# Fitting a minibinder to a Luteitalea antitoxin domain

The surface this binder covers combines hydrophobic patches on helices with a largely polar loop, and carries charges of both signs. It belongs to an antitoxin Xre/MbcA/ParS toxin-binding domain-containing protein from Luteitalea sp., and the binder is a helical, 91-residue minibinder. All structures and binding effects here are a prediction model's educated guesses, not measurements.

Target sequence, possibly a single domain: MPRSSLVVRERPPRDDLRLADIVVSGTLPLSVLDELLEAGFSATEIGDLVINPRTLRHRRARGEALAMEEAERAVRLARMLATAEAVLGGRAVAWAWLREPNLSLNRARPLDLLKSEIGARAVEETLVRLEHGLFA

Starting binder: SEEEFKQLIYVPLLNVVLAFKDGEKEKGISFLHKKRKDLMRKAKDKKKVKKYFVEIFRSLAKKVDPELRKLLLKELDKVVEEVDKEIAKEQ

Co-folded model of the target and the binder:
């Protein structure tokens, strides 16, 4: 017997609304990259992890939005930052952790692994281990 | 800031603890001392770096199991010894 009647629905955060926009429209506007910059990602990190600078210039020149894969990578970065903040207890420590080489990730920076789904899953699993293995 | 600087010690130490729990003790110890050397080389106030190592190690040691706590405190003694040597060289 399902227990869904006990679930209280709340308004989704804006990041959740943007994921819904991808599902409905298939993409996101280039202005999402400004939101990533404001959140603390560098232009170099966006260029490495979301959309290379040459492609971005092409998109701007033609008035195009992010491609599906670029939009998915952008949302992945935003959600991973939020997850790291929640697990580690603050923005400063989340950024320090994301940018610090990690022995459990074969000395890779967690941030750099977010270019791929497999890498992002490894980062998420590491955050889960921190949450339940040290802080529980 | 002071809080941001403490994160430069805390975050690597979290990763060292995970390595210890994974049975990678030697790699964790090597990484810890590589990070200690890097922080000491860059620091303007090396005595403050020592203070933060002591504070952060002890804080994390309280949150882990007794076997890991003993290992962390033993490694803290080694870190303090090396930091004291580096401070003495500059005086």

Mutations are always in the binder. Each variant is built on the incumbent, the best design so far, and compared with it.

## 1. V11L and D22G

If the binder takes on V11L and D22G, its engagement with the target is expected to stay about the same. On helix 1, L11 keeps valine's contact with target W97 but trades A96 and E100 for L130, while G22 gives up the salt bridge to target R129. The binder docks differently, so this says little about the original arrangement. The starting design stays.

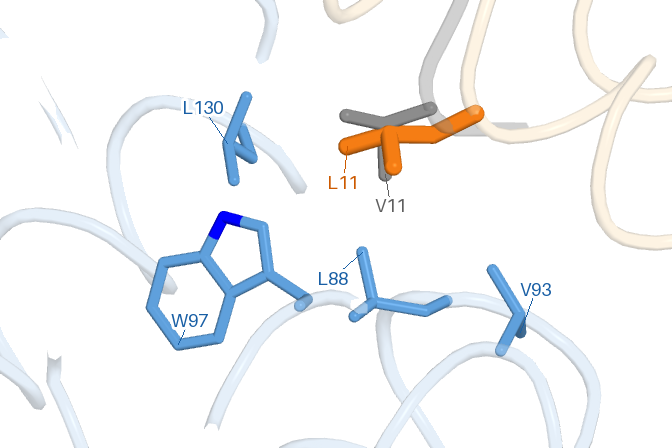
V11L near target L88, V93, W97 and L130 (blue), with the old side chain gray, the new one orange and the old binder superimposed on the new pose. Dashes in these pictures mark polar contacts in a single prediction; the description keeps to bonds found in a majority of the models.

## 2. Y10H and K35R

When it comes to Y10H with K35R, predicted binding gets worse. The incumbent's Y10 rests against target V93, and its K35, on helix 2, pairs with target E100. The variant cannot be placed reliably. Histidine offers less hydrophobic surface and arginine reshapes the charged tip, so either could be responsible.

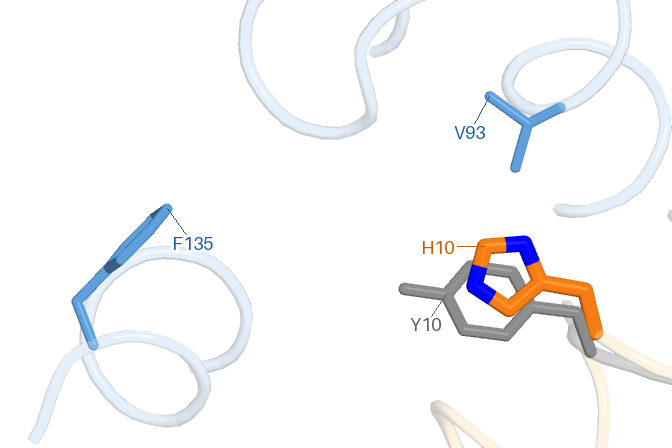
Y10H with target V93 and F135.

## 3. Q7I, P12R, N15P and F31L

If the binder undergoes Q7I, P12R, N15P and F31L, the complex is expected to form less readily. The original residues meet target V93, E100, W97/N102 and L103, respectively, and no dependable arrangement emerges for their replacements. N15P is a natural suspect, since proline cannot reproduce asparagine's hydrogen bonds and may distort helix 1, but it is not tested alone.

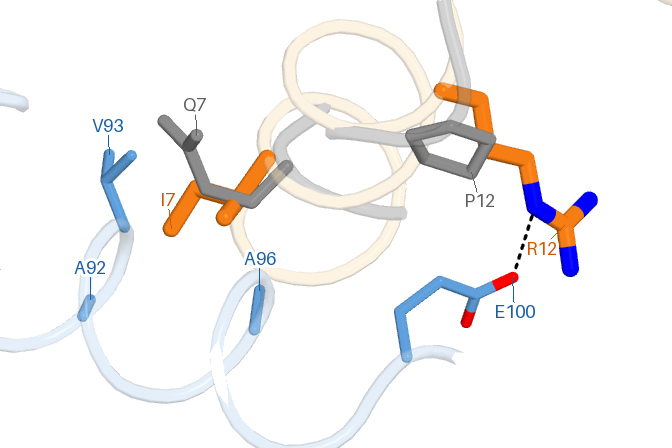
Q7I and P12R with target A92, V93, A96 and E100.

## 4. K21H and K63Y

The K21H/K63Y variant is predicted to bind less favorably than the incumbent. Binder K21 only grazes target G133 and L134, and binder K63, on helix 3, brushes that same leucine. Such faint contacts do not explain the decline, and the variant's position is uncertain.

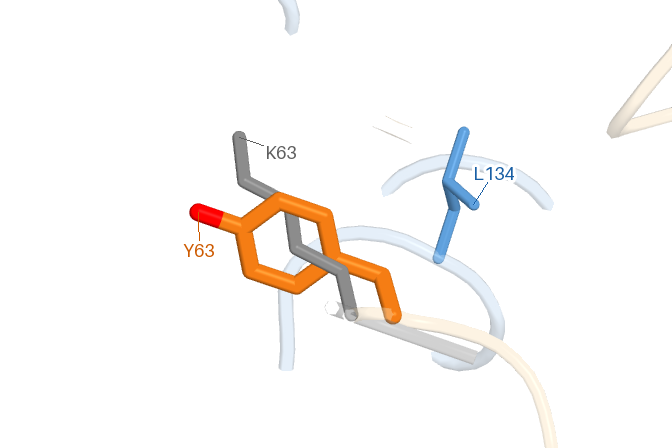
K63Y beside target L134.

## 5. P12T, N15E, K21L and S59E

With P12T, N15E, K21L and S59E, engagement is expected to be enhanced. E15 keeps the hydrogen bonds to target W97 and N102, adding others to S104 and the backbone of L103 and S104. T12 loses proline's contact with target E100, L21 skims target G133, and E59 has no lasting partner. Elsewhere, binder L8 and K27 reach target E100 and L103, respectively, while binder V17 and A19 lose their contacts.

A longer side chain whose carboxylate accepts hydrogen bonds from the loop is an attractive explanation, though removing a helical proline may also help. All four mutations carry forward.

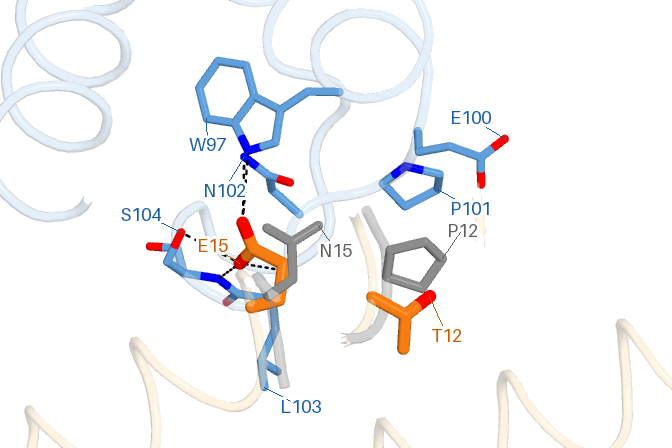
N15E and P12T with target W97 and residues E100 to S104.

## 6. V11L, F31R, K35D and E81K

As for V11L, F31R, K35D and E81K, modelled binding gets much worse, with no trustworthy placement. In the incumbent, V11 nestles against target A96, W97 and E100, and F31 covers target L103. K35D replaces the salt-bridge partner of target E100 with a like charge, and F31R puts a charge at a hydrophobic contact; both plausibly hurt. Binder E81, on helix 4, has no steady contact to lose.

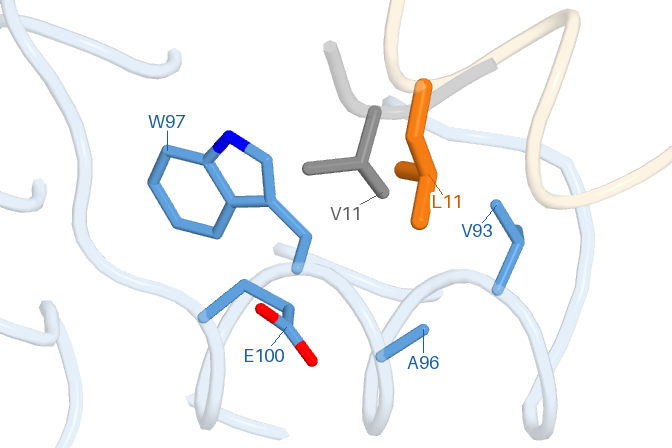
V11L with target V93, A96, W97 and E100.

## 7. L8Y, L14F, K27Y and K63F

After L8Y, L14F, K27Y and K63F, the complex is predicted to form far less readily. Binder L8, L14 and K27 lie against target E100, L130 and L103, respectively, while binder K63 skirts the target's C-terminus. So many aromatic rings may crowd the interface, but the new structure is too uncertain to locate a clash.

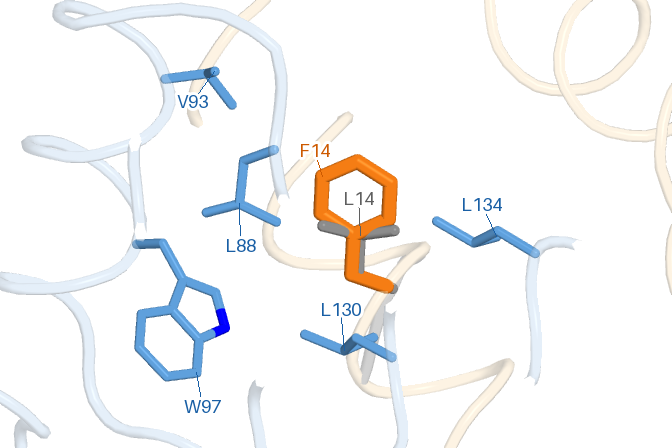
L14F, overlaid on the earlier pose, with target L88, V93, W97, L130 and L134.

## 8. D22M and K27D

The D22M/K27D variant is computed to bind far less favorably than the incumbent. Methionine cannot maintain the salt bridge to target R129, and aspartate lacks the long hydrocarbon stem that K27 can lay against target L103. Without a clear docking geometry, both remain possible causes.

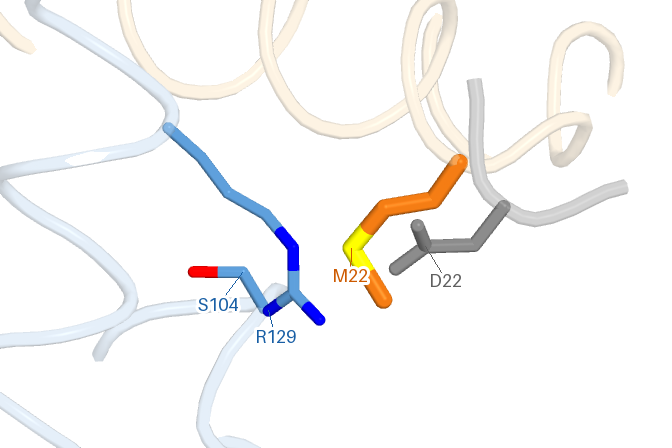
D22M with target S104 and R129.

## 9. D22E and F31L

If the binder takes on D22E and F31L, engagement is expected to be severely impaired. Both look conservative, yet no convincing arrangement results. Glutamate retains the charge that pairs with target R129, whereas leucine gives up the broad ring covering target L103. Chemistry therefore points tentatively to F31L.

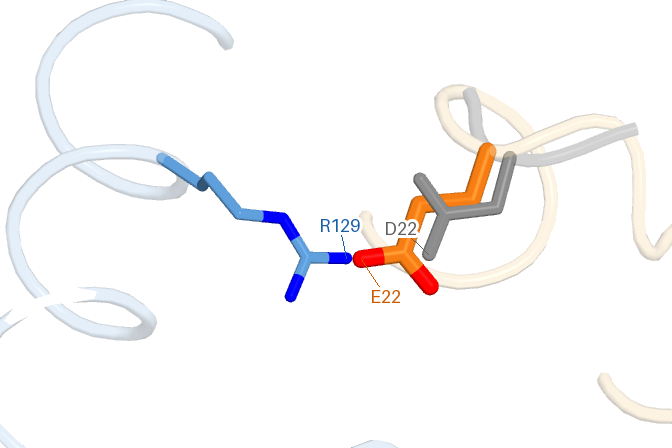
D22E, overlaid on the earlier pose, with target R129.

## 10. Q7F and D65E

Now, for Q7F with D65E, computed binding gets worse. The incumbent's Q7 touches target A92, and F7 reaches both A92 and V93. Binder position 65, in a loop, makes no steady contact with either acid. The contacts do not account for the loss: extra packing need not mean improvement.

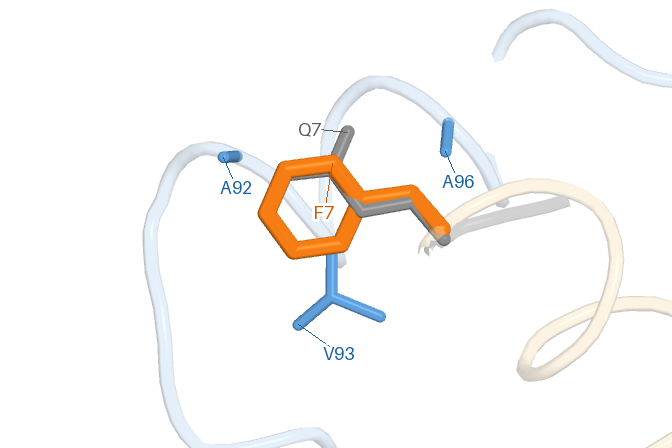
Q7F with target A92, V93 and A96.

## 11. Y10L, E15I, F31W and V64F

If the binder undergoes Y10L, E15I, F31W and V64F, the complex is expected to form less readily. L10 still meets target V93, W31 spreads across target P101, L103 and R107, and F64 settles against target G133 and L134. I15 touches the target loop but loses all of glutamate's hydrogen bonds.

Elsewhere, binder D22 and K63 gain contacts while L8 and K27 lose theirs. Probably the added packing cannot repay the lost polar network.

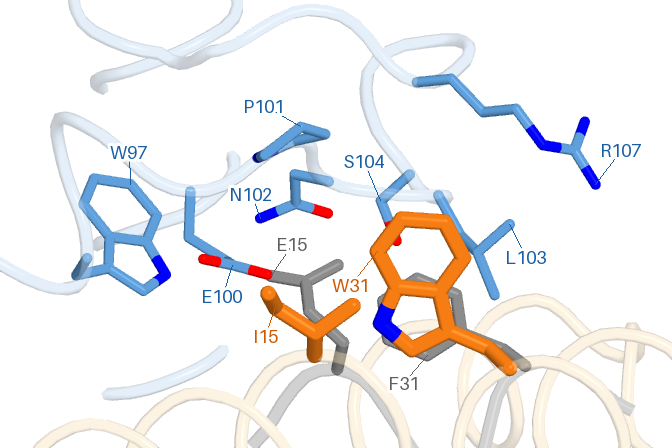
E15I and F31W with target W97, residues E100 to S104, and R107.

## 12. V11F, E15V, K27R and D65E

The V11F/E15V/K27R/D65E variant is predicted to bind far less favorably than the incumbent and has no well-defined position. V15 cannot make glutamate's hydrogen bonds, and F11 may be too bulky beside target A96 and W97. Changing binder K27, which touches target L103, or the noncontacting binder D65 could also contribute.

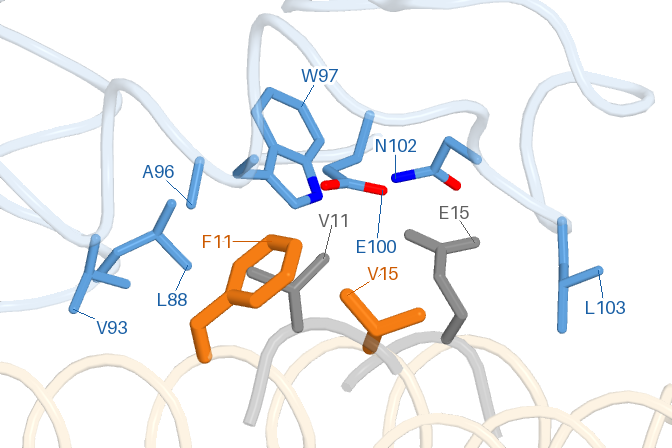
E15V and V11F with target residues including A96, W97, E100 and N102.

## 13. L14I, L18H, L21Y and K27F

With L14I, L18H, L21Y and K27F, engagement is expected to be greatly weakened. Binder position 14 moves from target L130 to G133, and H18 keeps target R129 and L130 but loses S104. Y21 has no steady partner, while F27 stays on target L103.

The whole binder shifts, forming new contacts through L8, V11 and E15 as its Q7 and Y10 leave target A92 and V93. A beta-branched residue at 14 and a polar ring at 18 may fit this hydrophobic patch less well than leucines.

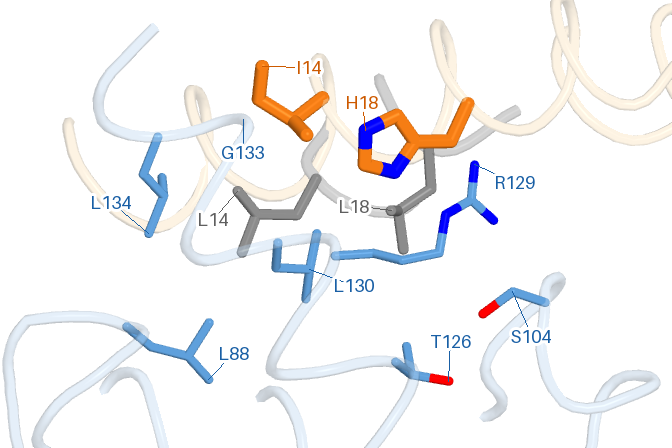
L18H and L14I with target residues including S104, R129, L130 and G133.

## 14. L8I and D22E

When it comes to L8I with D22E, predicted binding gets better. I8 still lies against target E100, and E22 keeps the salt bridge to target R129. Binder L14 switches from target L130 to F135, and binder V17 regains target L134. Target L103 loses its contact with binder K27 and its backbone hydrogen bond to binder E15.

Glutamate's reach may let helix 1 settle differently, although I8 could matter too. Since E22 is tolerated here, F31L looks more suspect in variant 9. Both mutations join the incumbent.

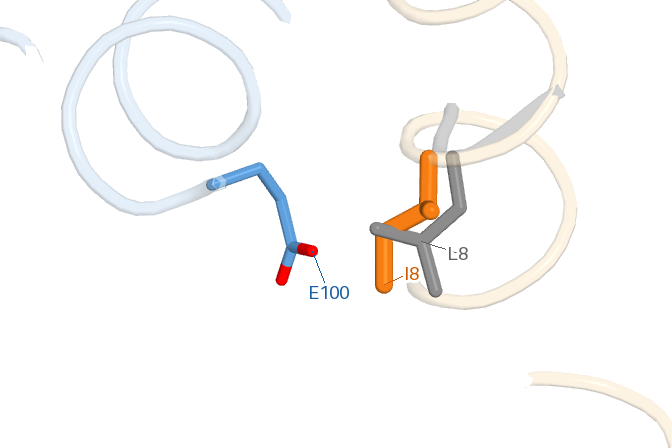
L8I beside target E100.

## 15. L71K

If the binder undergoes L71K, the complex is predicted to form more readily. Position 71, on helix 4, makes no steady target contact before or after, so contacts offer no explanation. Lysine might favor the binder's own fold or charge balance. The mutation is kept.

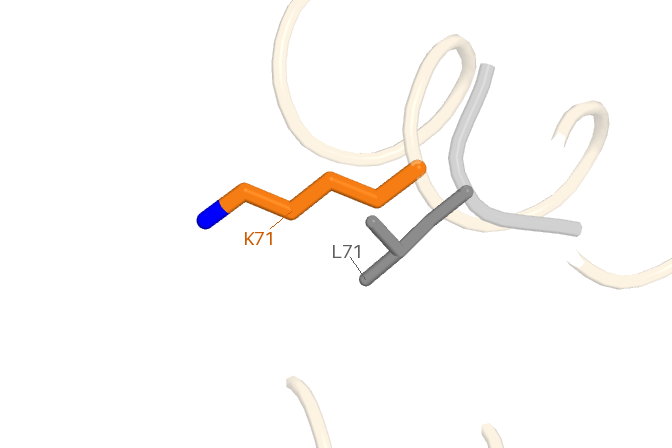
L71K, with no target residue near enough to show.

## 16. Q7N and F57L

The Q7N/F57L variant is predicted to bind more favorably than the incumbent. Binder Q7 by now touches target A92 and V93, while the shorter N7 meets only V93. Binder position 57, on helix 3, has no steady target contact either way. A neater interface edge or altered internal packing could be responsible, and both mutations stay.

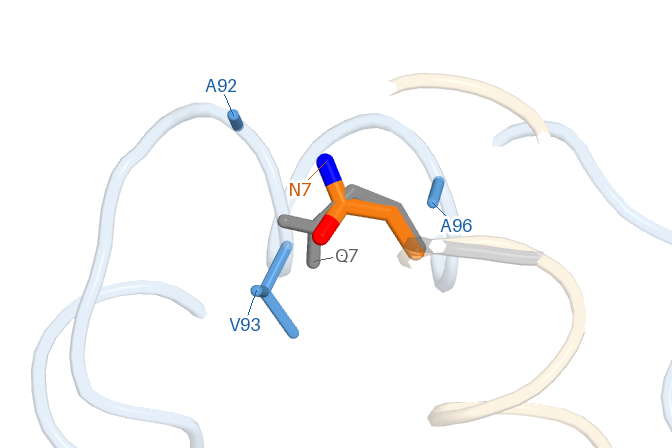
Q7N with target A92, V93 and A96.

## What this target wants from a binder

Variant 16 is the best overall, predicted to be far better than the start. It carries Q7N, L8I, P12T, N15E, K21L, D22E, F57L, S59E and L71K.

Final binder: SEEEFKNIIYVTLLEVVLAFLEGEKEKGISFLHKKRKDLMRKAKDKKKVKKYFVEILRELAKKVDPELRKKLLKELDKVVEEVDKEIAKEQ

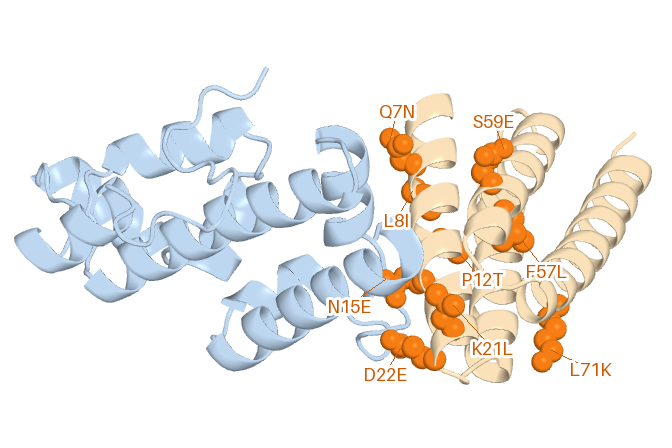
The final complex, with the target pale blue, the binder pale orange and side chains that differ from the start as orange spheres.

The predictions favor an interface carried mainly by helix 1, with glutamate at 15 hydrogen-bonding to target W97, N102 and S104, and an acid at 22 facing target R129. Around these, they favor aliphatic side chains: binder I8 against target E100, binder V11 against target A96 and W97, and binder L14, V17, L18 and L21 along the target's C-terminal helix. Binder Y10 and a small polar residue at 7 cover target V93.

On helix 2, the favored residues are phenylalanine at 31, over target L103 and R107, and lysine at 35, opposite target E100. Binder K63 adds a hydrogen bond to the backbone of target L134. Binder K34 remains near the like charge of target R107, an untested possible weakness.

The predictions argue against hydrophobic residues at 15, replacing F31, reversing the charge at 35, and adding aromatic bulk along helix 1 or at 27 and 63. These warnings all come from combined mutations, so none isolates a single position.